# Side-chain chemistry at a nanobody interface with a BadM/Rrf2 family regulator

The target is a BadM/Rrf2 family transcriptional regulator from Hallerella, or possibly one domain of it: MKISTRGRYGVRFLIDVAEQGLDTHTTLAEISKRQDISSAYLGQIAVSLKRAGYIRSIKGSNGGFILAKPPSEIQLHDVLGNLEGDLTIVDPPLPTEEETDYRKAIRIGLYQKIDDAITQALRALTLEKLLSKKNLQSYFN

The starting binder is a nanobody (VHH) of 114 residues: QVQLVESGGGLVQAEGSLRLSCLVSGDISVVYNEGWYRQAPGKQREFVARIGFTGYIKYADSVRGRFTISKDNSKKTLYLQMGSLQPEDTAVYYCRLDYRAIYWGQGTQVTVSS

Backbone model:
């Protein structure tokens, strides 16, 4: 499993917007320039983030995007799930597939265990915790 | 509970320099950005400079090239080095910090005489 550019750029989008200030909006053009991501692709990501309630748009010539939730309420597992859809390591069994006991044991004993570990790792990881002093600001020392 | 205390303001002649300091205190886990704003008599508070947690710096067009924002995380202090000061730079300068909420300092007066 790889997190796609959609997931990675979505997380960077939220970080970039947060960095401008809690009451300061920023445009797609500005984000595009800072992040070196095309405005068209950022626009697609912004639709998903706005629909999921992570950002708001402000109309007008001085408009742009601002966070719709405080960073402490932005669960990164949910952000990635909204952007990637499926965070599982393997595809689920086909609806028409009859799974043998042997194959079910592999799915539960190996693949589900990996999926549960991913979920557990992300469970309480908020945007605020990702940006915490220990995780980012230690770069400066 | 976060506190911001500005210092370094005063009276200075045109073309002079000042260095403002903002001491940040309190239990702080993450800061999204830190910055300086100013308010001249009878005007609205305006943006001067900001530095983000990634190190990204933005200046107002009116101060670009004359002012420099910096910080020292070990001293929990934000600085504004102001050079080539002009009478129109006269204002109360405020430190701002975006953490879980927006925090403002009390302000420090800068007066530039001609």
């Amino acid at each position: 499993m790889k997190i796609s550019t959609r997931g990675r750029y979505g997380v960077r989008f939220l970080i970039d917007v947060a960095e401008q200030g809690l009451d300061t909006h920023t445009t797609l053009a500005e984000i595009s320039k800072r992040q070196d991501i095309s405005s068209a692709y950022l626009g697609q990501i912004a639709v998903s983030l706005k629909r999921a309630g992570y950002i708001r748009s402000i109309k007008g010539s001085n408009g742009g995007f601002i966070l719709a939730k405080p960073p402490s309420e932005i669960q990164l597992h949910d952000v990635l799930g909204n952007l990637e859809g499926d965070l599982t390591i393997v595809d689920p069994p086909l609806p028409t597939e009859e799974e043998t006991d042997y194959r079910k044991a592999i799915r539960i004993g190996l693949y589900q265990k990996i999926d549960d570990a991913i979920t557990q790792a992300l469970r309480a990881l908020t945007l605020e915790k990702l940006l915490s002093k220990k995780n980012l600001q230690s770069y400066f020392n | 509970q976060v506190q911001l205390v500005e210092s370094g303001g005063g009276l200075v002649q045109a073309e002079g320099s000042l260095r403002l300091s903002c001491l940040v205190s309190g239990d702080i886990s993450v800061v999204y950005n830190e910055g300086w704003y100013r308010q001249a008599p009878g005007k609205q508070r305006e943006f001067v400079a900001r530095i983000g947690f990634t190190g990204y710096i933005k200046y107002a067009d009116s101060v670009r090239g004359r002012f420099t924002i910096s910080k020292d995380n070990s001293k929990k202090t934000l600085y504004l080095q102001m050079g080539s000061l002009q009478p129109e730079d006269t204002a109360v300068y405020y430190c701002r910090l975006d953490y879980r909420a927006i925090y403002w300092g009390q302000g420090t007066q800068v007066t530039v005489s001609s």

The site is mainly helical, taking in the target's I15 to Q20, the loop from G21 to T24, R34, P71 and the region from E128 to L136. The binder's CDR1 lies near L131, its CDR2 near E19 and its CDR3 along the loop. Numbering is sequential along each chain and follows no antibody scheme. All structures and binding effects are computed, and however plausible, they remain unmeasured predictions.

## 1. Position 101

The first candidate changes A to G at position 101 in CDR3, where alanine only grazes the target's L22. It ranks about level with the starting design, which remains the current lead. Glycine stays just as peripheral, so the lost methyl group probably contributes little.

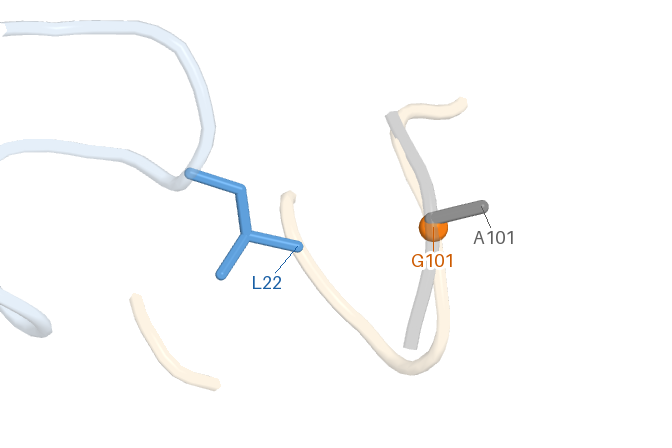
A to G at position 101 beside the target's L22, with the old side chain gray, the new one orange and target residues blue. Dashes in these pictures mark polar contacts in a single prediction; some don't hold up in repeat predictions, and the text doesn't count them.

## 2. Positions 28 and 52

The edits are I to T at position 28 in CDR1, which has no steady target contact, and G to R at position 52 in CDR2, which brushes the target's E19. The candidate scores far below the current lead and cannot be placed reliably on the target. Arginine may be too bulky for a site that held glycine, although either edit could be responsible.

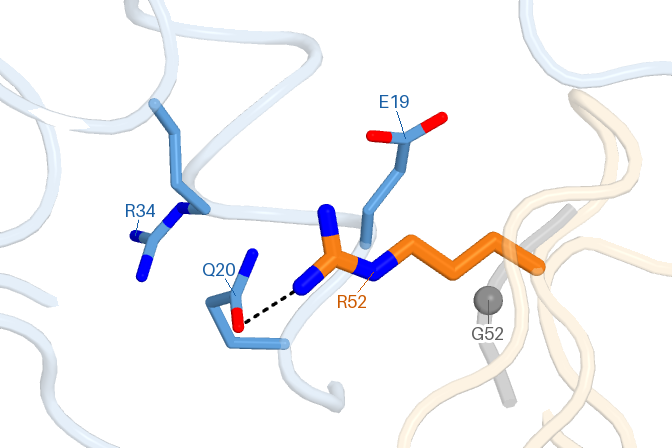
G to R at position 52, with the target's E19, Q20 and R34.

## 3. Position 101

This candidate changes A to M at position 101, the alanine at the edge of the target's L22. The edit is predicted to be harmless but brings no gain, and is not kept. Even methionine hardly reaches L22, suggesting that this position offers little extra surface to bury.

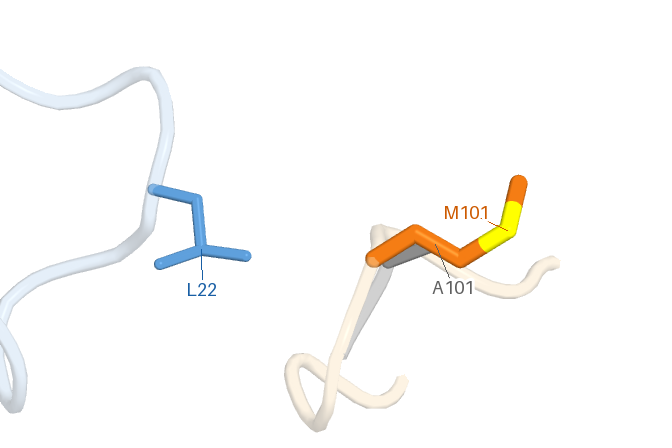
A to M at position 101, with the target's L22.

## 4. Positions 50 and 98

R to Y at position 50 accompanies D to W at position 98. The arginine hydrogen-bonds to the target's Q20 backbone, while the aspartate rests against the target's G21 and L22 and bonds to the L22 backbone. The pair is predicted to be very harmful. No dependable binding arrangement emerges, perhaps because aromatic rings cannot reproduce these backbone bonds.

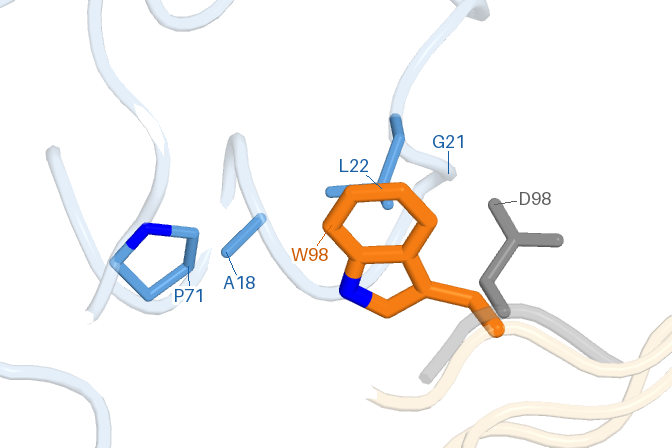
D to W at position 98, overlaid on the earlier pose, with the target's A18, G21, L22 and P71.

## 5. Positions 53 and 98

Here the edits are F to V at position 53 and D to R at position 98. The phenylalanine lies against the target's I15, E19, L131 and L136, and the aspartate bonds to the target's L22 backbone, close to the like-charged D23. The candidate ranks far lower, and its pose is uncertain. Arginine might complement D23, but it cannot accept a backbone hydrogen bond as aspartate does. The smaller residue at 53 could also contribute.

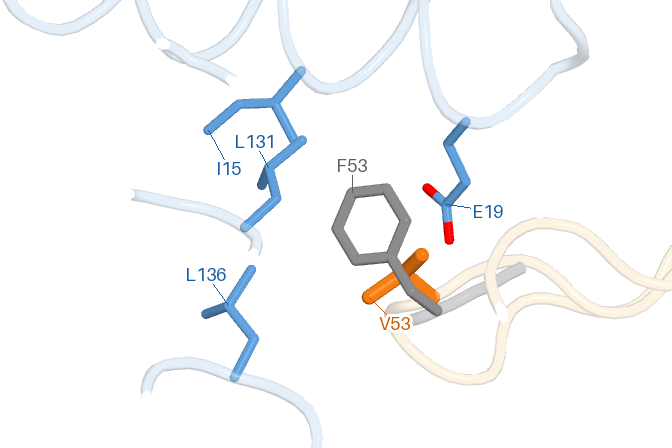
F to V at position 53, overlaid on the earlier pose, with the target's I15, E19, L131 and L136.

## 6. Positions 53 and 56

F to V at position 53 now comes with Y to R at position 56. The phenylalanine covers the target's hydrophobic patch around L131, and the tyrosine leans on the target's R34. The candidate scores above the current lead and replaces it.

Valine keeps the backbone bond to E19 but loses much of the hydrophobic contact. Arginine forms a salt bridge with E19 and bonds to the R34 backbone, despite the nearby like charge. These polar contacts may explain the gain, though neither edit is isolated. That valine is tolerated here points toward position 98 as the difficulty in candidate 5.

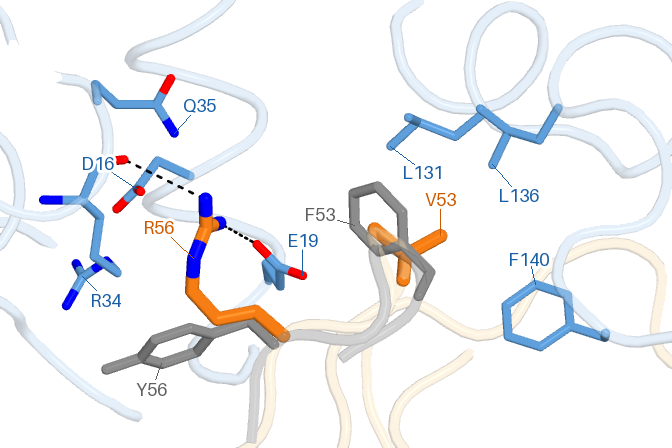
F to V at position 53 and Y to R at position 56, with target residues including D16, E19, R34 and L131.

## 7. Positions 33 and 54

The edits are N to L at position 33 and T to L at position 54. Both original residues hydrogen-bond to the target's E19, the asparagine through that residue's backbone. This candidate falls far below the current lead, with no trustworthy pose. Leucine side chains cannot form hydrogen bonds, so they probably leave polar groups around E19 unsatisfied.

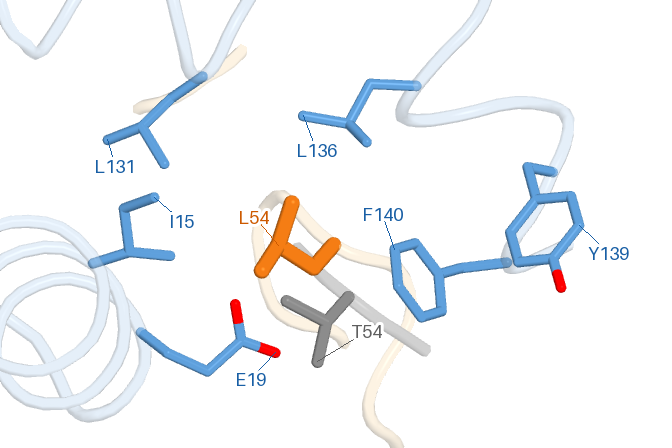
T to L at position 54, with the target's I15, E19, L131, L136, Y139 and F140.

## 8. Position 99

This candidate changes Y to S at position 99 in CDR3, where tyrosine makes only glancing contact with the target's L22. The edit is predicted to be helpful and is carried forward. Serine is equally marginal, but the binder's Y32 gains contact with the target's A18 and L22. The benefit may be indirect, with the smaller side chain letting neighboring loops settle.

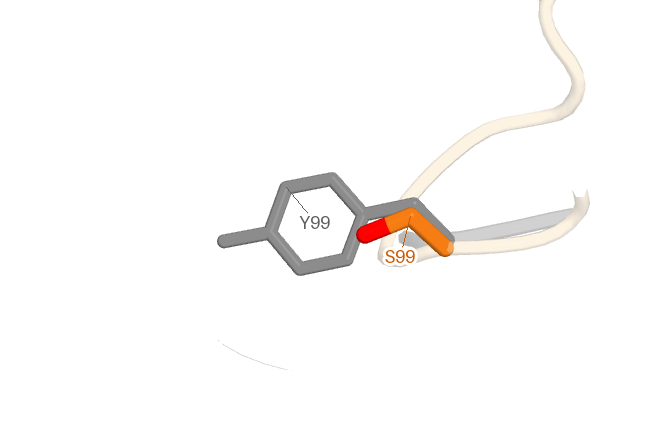
Y to S at position 99, with no target residue close enough to be drawn.

## 9. Positions 53 and 100

V to F at position 53 is combined with R to N at position 100. The valine touches the target's E19 and L131, and the arginine forms a salt bridge with the target's E128. The candidate ranks higher and becomes the current lead.

Phenylalanine again reaches I15 and L136, while asparagine scarcely meets E128. The binder's N33 gains a bond to the target's Q20 backbone, and the binder's K58 pairs with the target's E30. Fuller hydrophobic contact is a plausible cause, but the edits cannot be separated. The E128 salt bridge appears dispensable.

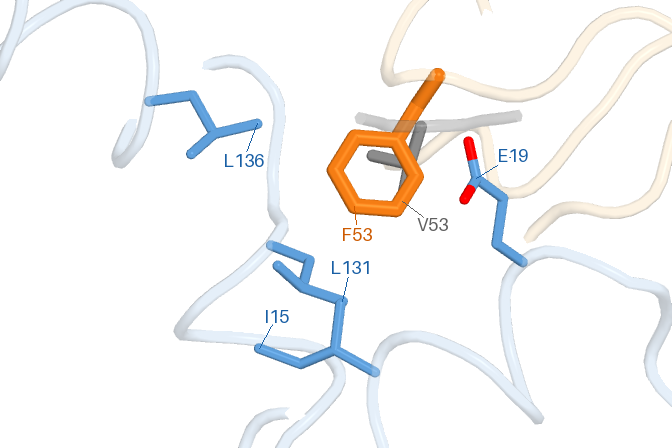
V to F at position 53, with the target's I15, E19, L131 and L136.

## 10. Position 98

The single edit is D to Y at position 98, replacing the aspartate that bonds to the target's L22 backbone. It scores far below the current lead. Tyrosine lies against G21 and L22 without that bond, and the binder's Y32 and K58 lose their contacts with the target's L22 and E30, respectively. As candidates 4 and 5 also suggest, a compact hydrogen-bond acceptor seems worth the nearby charge of D23.

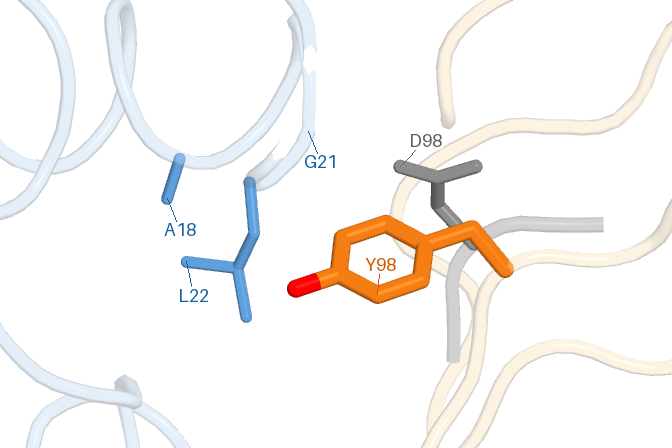
D to Y at position 98, with the target's A18, G21 and L22.

## 11. Position 52

This candidate changes G to D at position 52, the glycine just within reach of the target's E19. The edit is predicted to be very harmful, and the binder finds no convincing placement. Repulsion from E19 is one possible cause, and crowding is another.

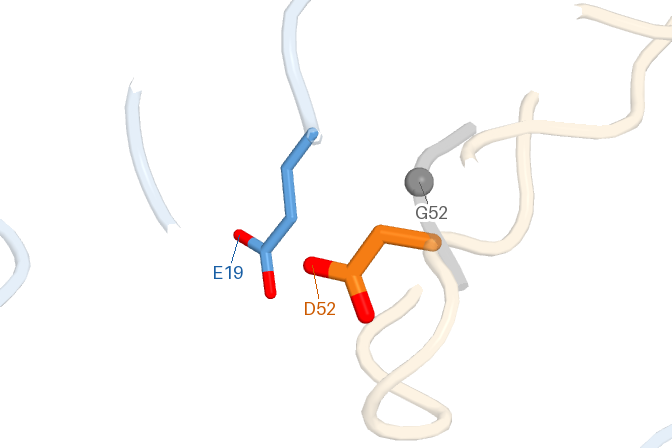
G to D at position 52, with the target's E19.

## 12. Position 52

The same glycine beside the target's E19 is edited again, with G to K at position 52. This candidate ranks far lower and also lacks a reliable pose. Since both charges fare badly, as does the arginine-containing candidate 2, limited space or a need for glycine's backbone flexibility is a likelier explanation than repulsion.

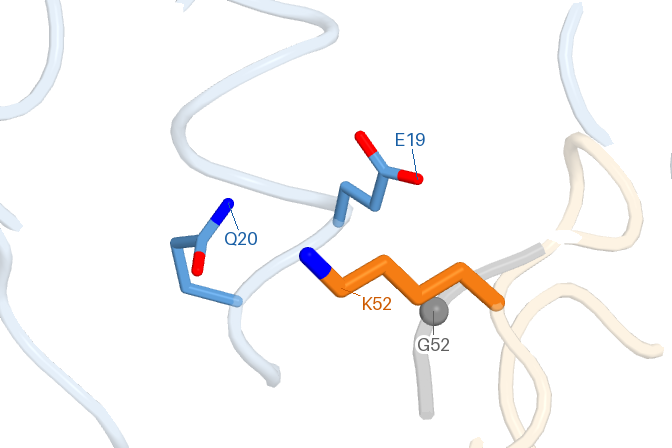
G to K at position 52, with the target's E19 and Q20.

## 13. Positions 56 and 99

The edits are R to Y at position 56 and S to Y at position 99. The arginine bonds to the target's E19 and R34 backbone, while the serine skims the target's L22 and E128. Restoring both tyrosines scores far below the current lead. Position 56 keeps only its packing against R34, and the binder's Y32 loses a hydrogen bond to E128. Either loss may matter, consistent with candidates 6 and 8.

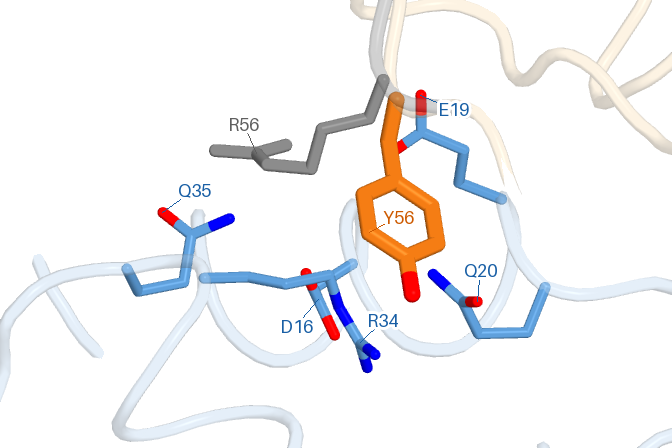
R to Y at position 56, with the target's D16, E19, Q20, R34 and Q35.

## 14. Positions 53 and 56

F to W at position 53 joins R to F at position 56, replacing the ring on the target's hydrophobic patch and the arginine paired with the target's E19. Together they are predicted to be very harmful. Tryptophan keeps the same target neighbors, but phenylalanine at 56 makes no polar bonds, and the binder's N33 and R50 each lose a hydrogen bond to the target's Q20. A disrupted polar network is the likely cause, to which either ring could contribute.

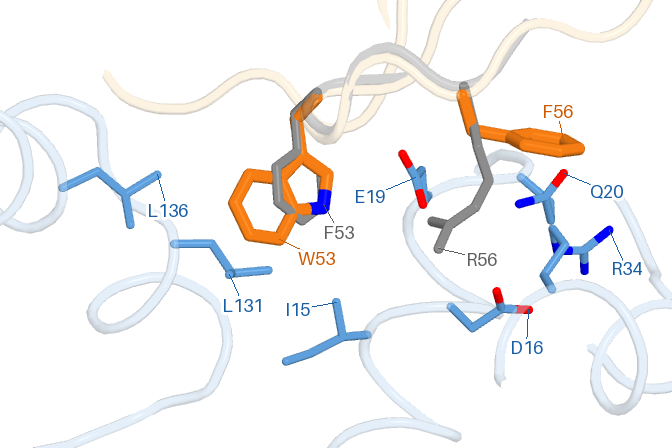
F to W at position 53 and R to F at position 56, with target residues including I15, E19, Q20, R34 and L131.

## 15. Positions 50 and 53

This candidate carries R to Y at position 50 and F to Q at position 53. The arginine bonds to the backbone and side chain of the target's Q20, and the phenylalanine sits among the target's I15, L131 and L136. It ranks far lower, with its position on the target unresolved. Tyrosine may disturb the Q20 bonds, and polar glutamine probably suits the hydrophobic patch poorly.

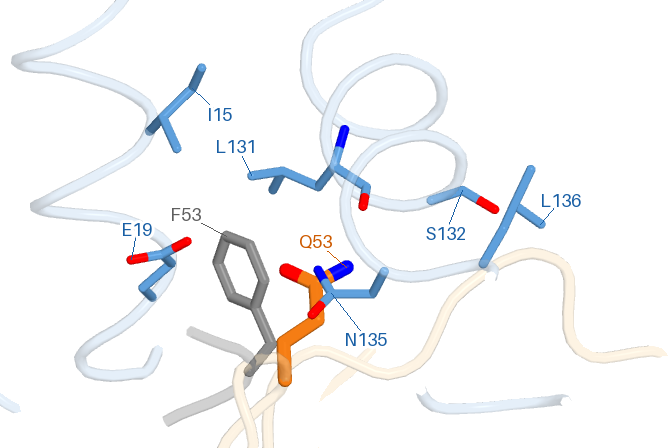
F to Q at position 53, with target residues including I15, E19, L131 and L136.

## 16. Positions 29 and 56

The edits are S to P at position 29 and R to K at position 56. The serine shares a backbone hydrogen bond with the target's K133, and the arginine bonds to the target's E19 and R34. The result scores far below the current lead and yields no credible pose. Proline lacks a backbone NH and may distort CDR1, while lysine keeps the charge but not arginine's bonding geometry. Their effects cannot be distinguished.

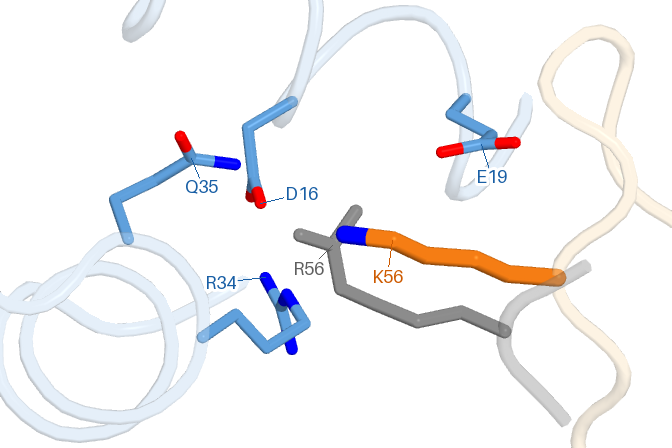
R to K at position 56, with the target's D16, E19, R34 and Q35.

## 17. Positions 50 and 53

R to I at position 50 removes the arginine bonded to the target's Q20, and F to W at position 53 enlarges the ring beside the target's I15 and L136. The candidate ranks far lower. The binder shifts, leaving isoleucine in faint contact with Q20 and moving tryptophan toward the target's A18, P71 and L127. The binder's S29 also loses its bond to the target's K133. Lost anchoring at Q20, added bulk, or both may drive the movement.

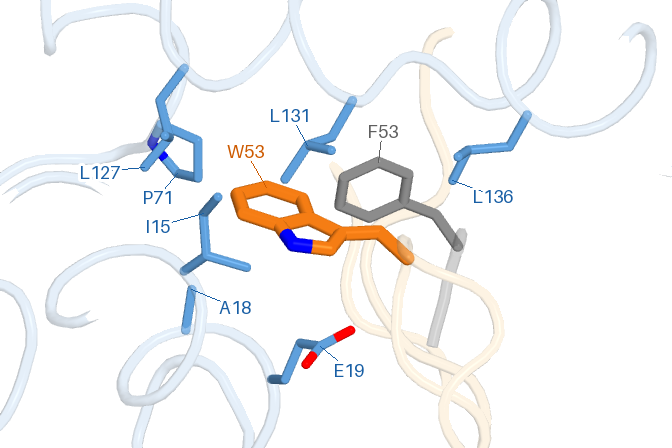
F to W at position 53, with the earlier binder overlaid on the new pose and target residues including A18, P71, L127 and L131.

## 18. Positions 56 and 101

This candidate pairs R to N at position 56 with A to G at position 101. The arginine engages the target's E19 and R34, whereas the alanine lies at the fringe of the target's L22. The pair is predicted to be harmless, and the current lead is unchanged. Asparagine hydrogen-bonds to E19 and still touches R34, while glycine remains peripheral. A polar bond to E19 may therefore suffice without a positive charge.

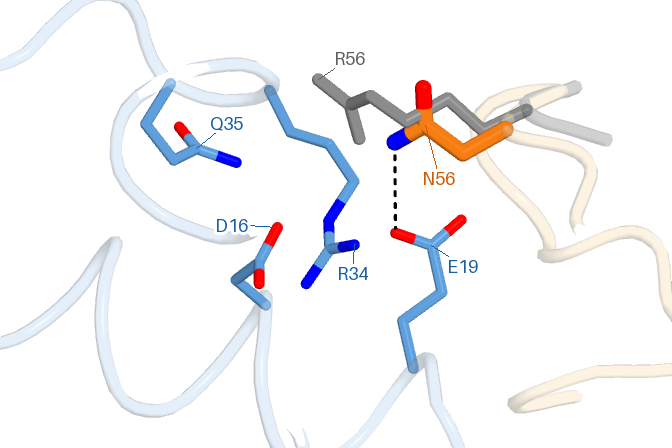
R to N at position 56, with the target's D16, E19, R34 and Q35.

## The resulting design and the target's preferences

The best design overall is candidate 9: QVQLVESGGGLVQAEGSLRLSCLVSGDISVVYNEGWYRQAPGKQREFVARIGFTGRIKYADSVRGRFTISKDNSKKTLYLQMGSLQPEDTAVYYCRLDSNAIYWGQGTQVTVSS

It carries Y to R at position 56, Y to S at position 99 and R to N at position 100, with phenylalanine restored at 53. It ranks far above the starting design, and its interface is predicted with confidence.

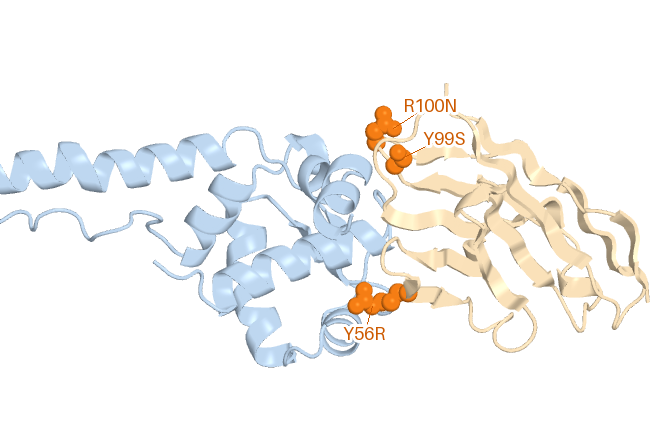
The final complex, with the target pale blue, the binder pale orange and side chains that differ from the start as orange spheres.

The predictions favor a polar network around the target's E19 and Q20, supplied by the binder's N33, R50, T54 and an arginine or asparagine at 56. They also favor aspartate at 98, bonded to the target's L22 backbone. Beside this network, phenylalanine at 53 covers the target's I15, L131 and L136, although valine can be tolerated. The binder's V30 and Y32 extend the hydrophobic contact around L131, and its S29, K58 and R96 meet the target's K133, E30 and D23, respectively.

Glycine is preferred at 52 and serine over tyrosine at 99, while position 101 is permissive and position 100 needs no salt bridge. The clearest edits to avoid are charged side chains at 52 and a bulky ring at 98. On evidence from paired edits only, the predictions also discourage proline at 29, tryptophan or glutamine at 53, and hydrophobic or aromatic replacements at 33, 50, 54 and 56.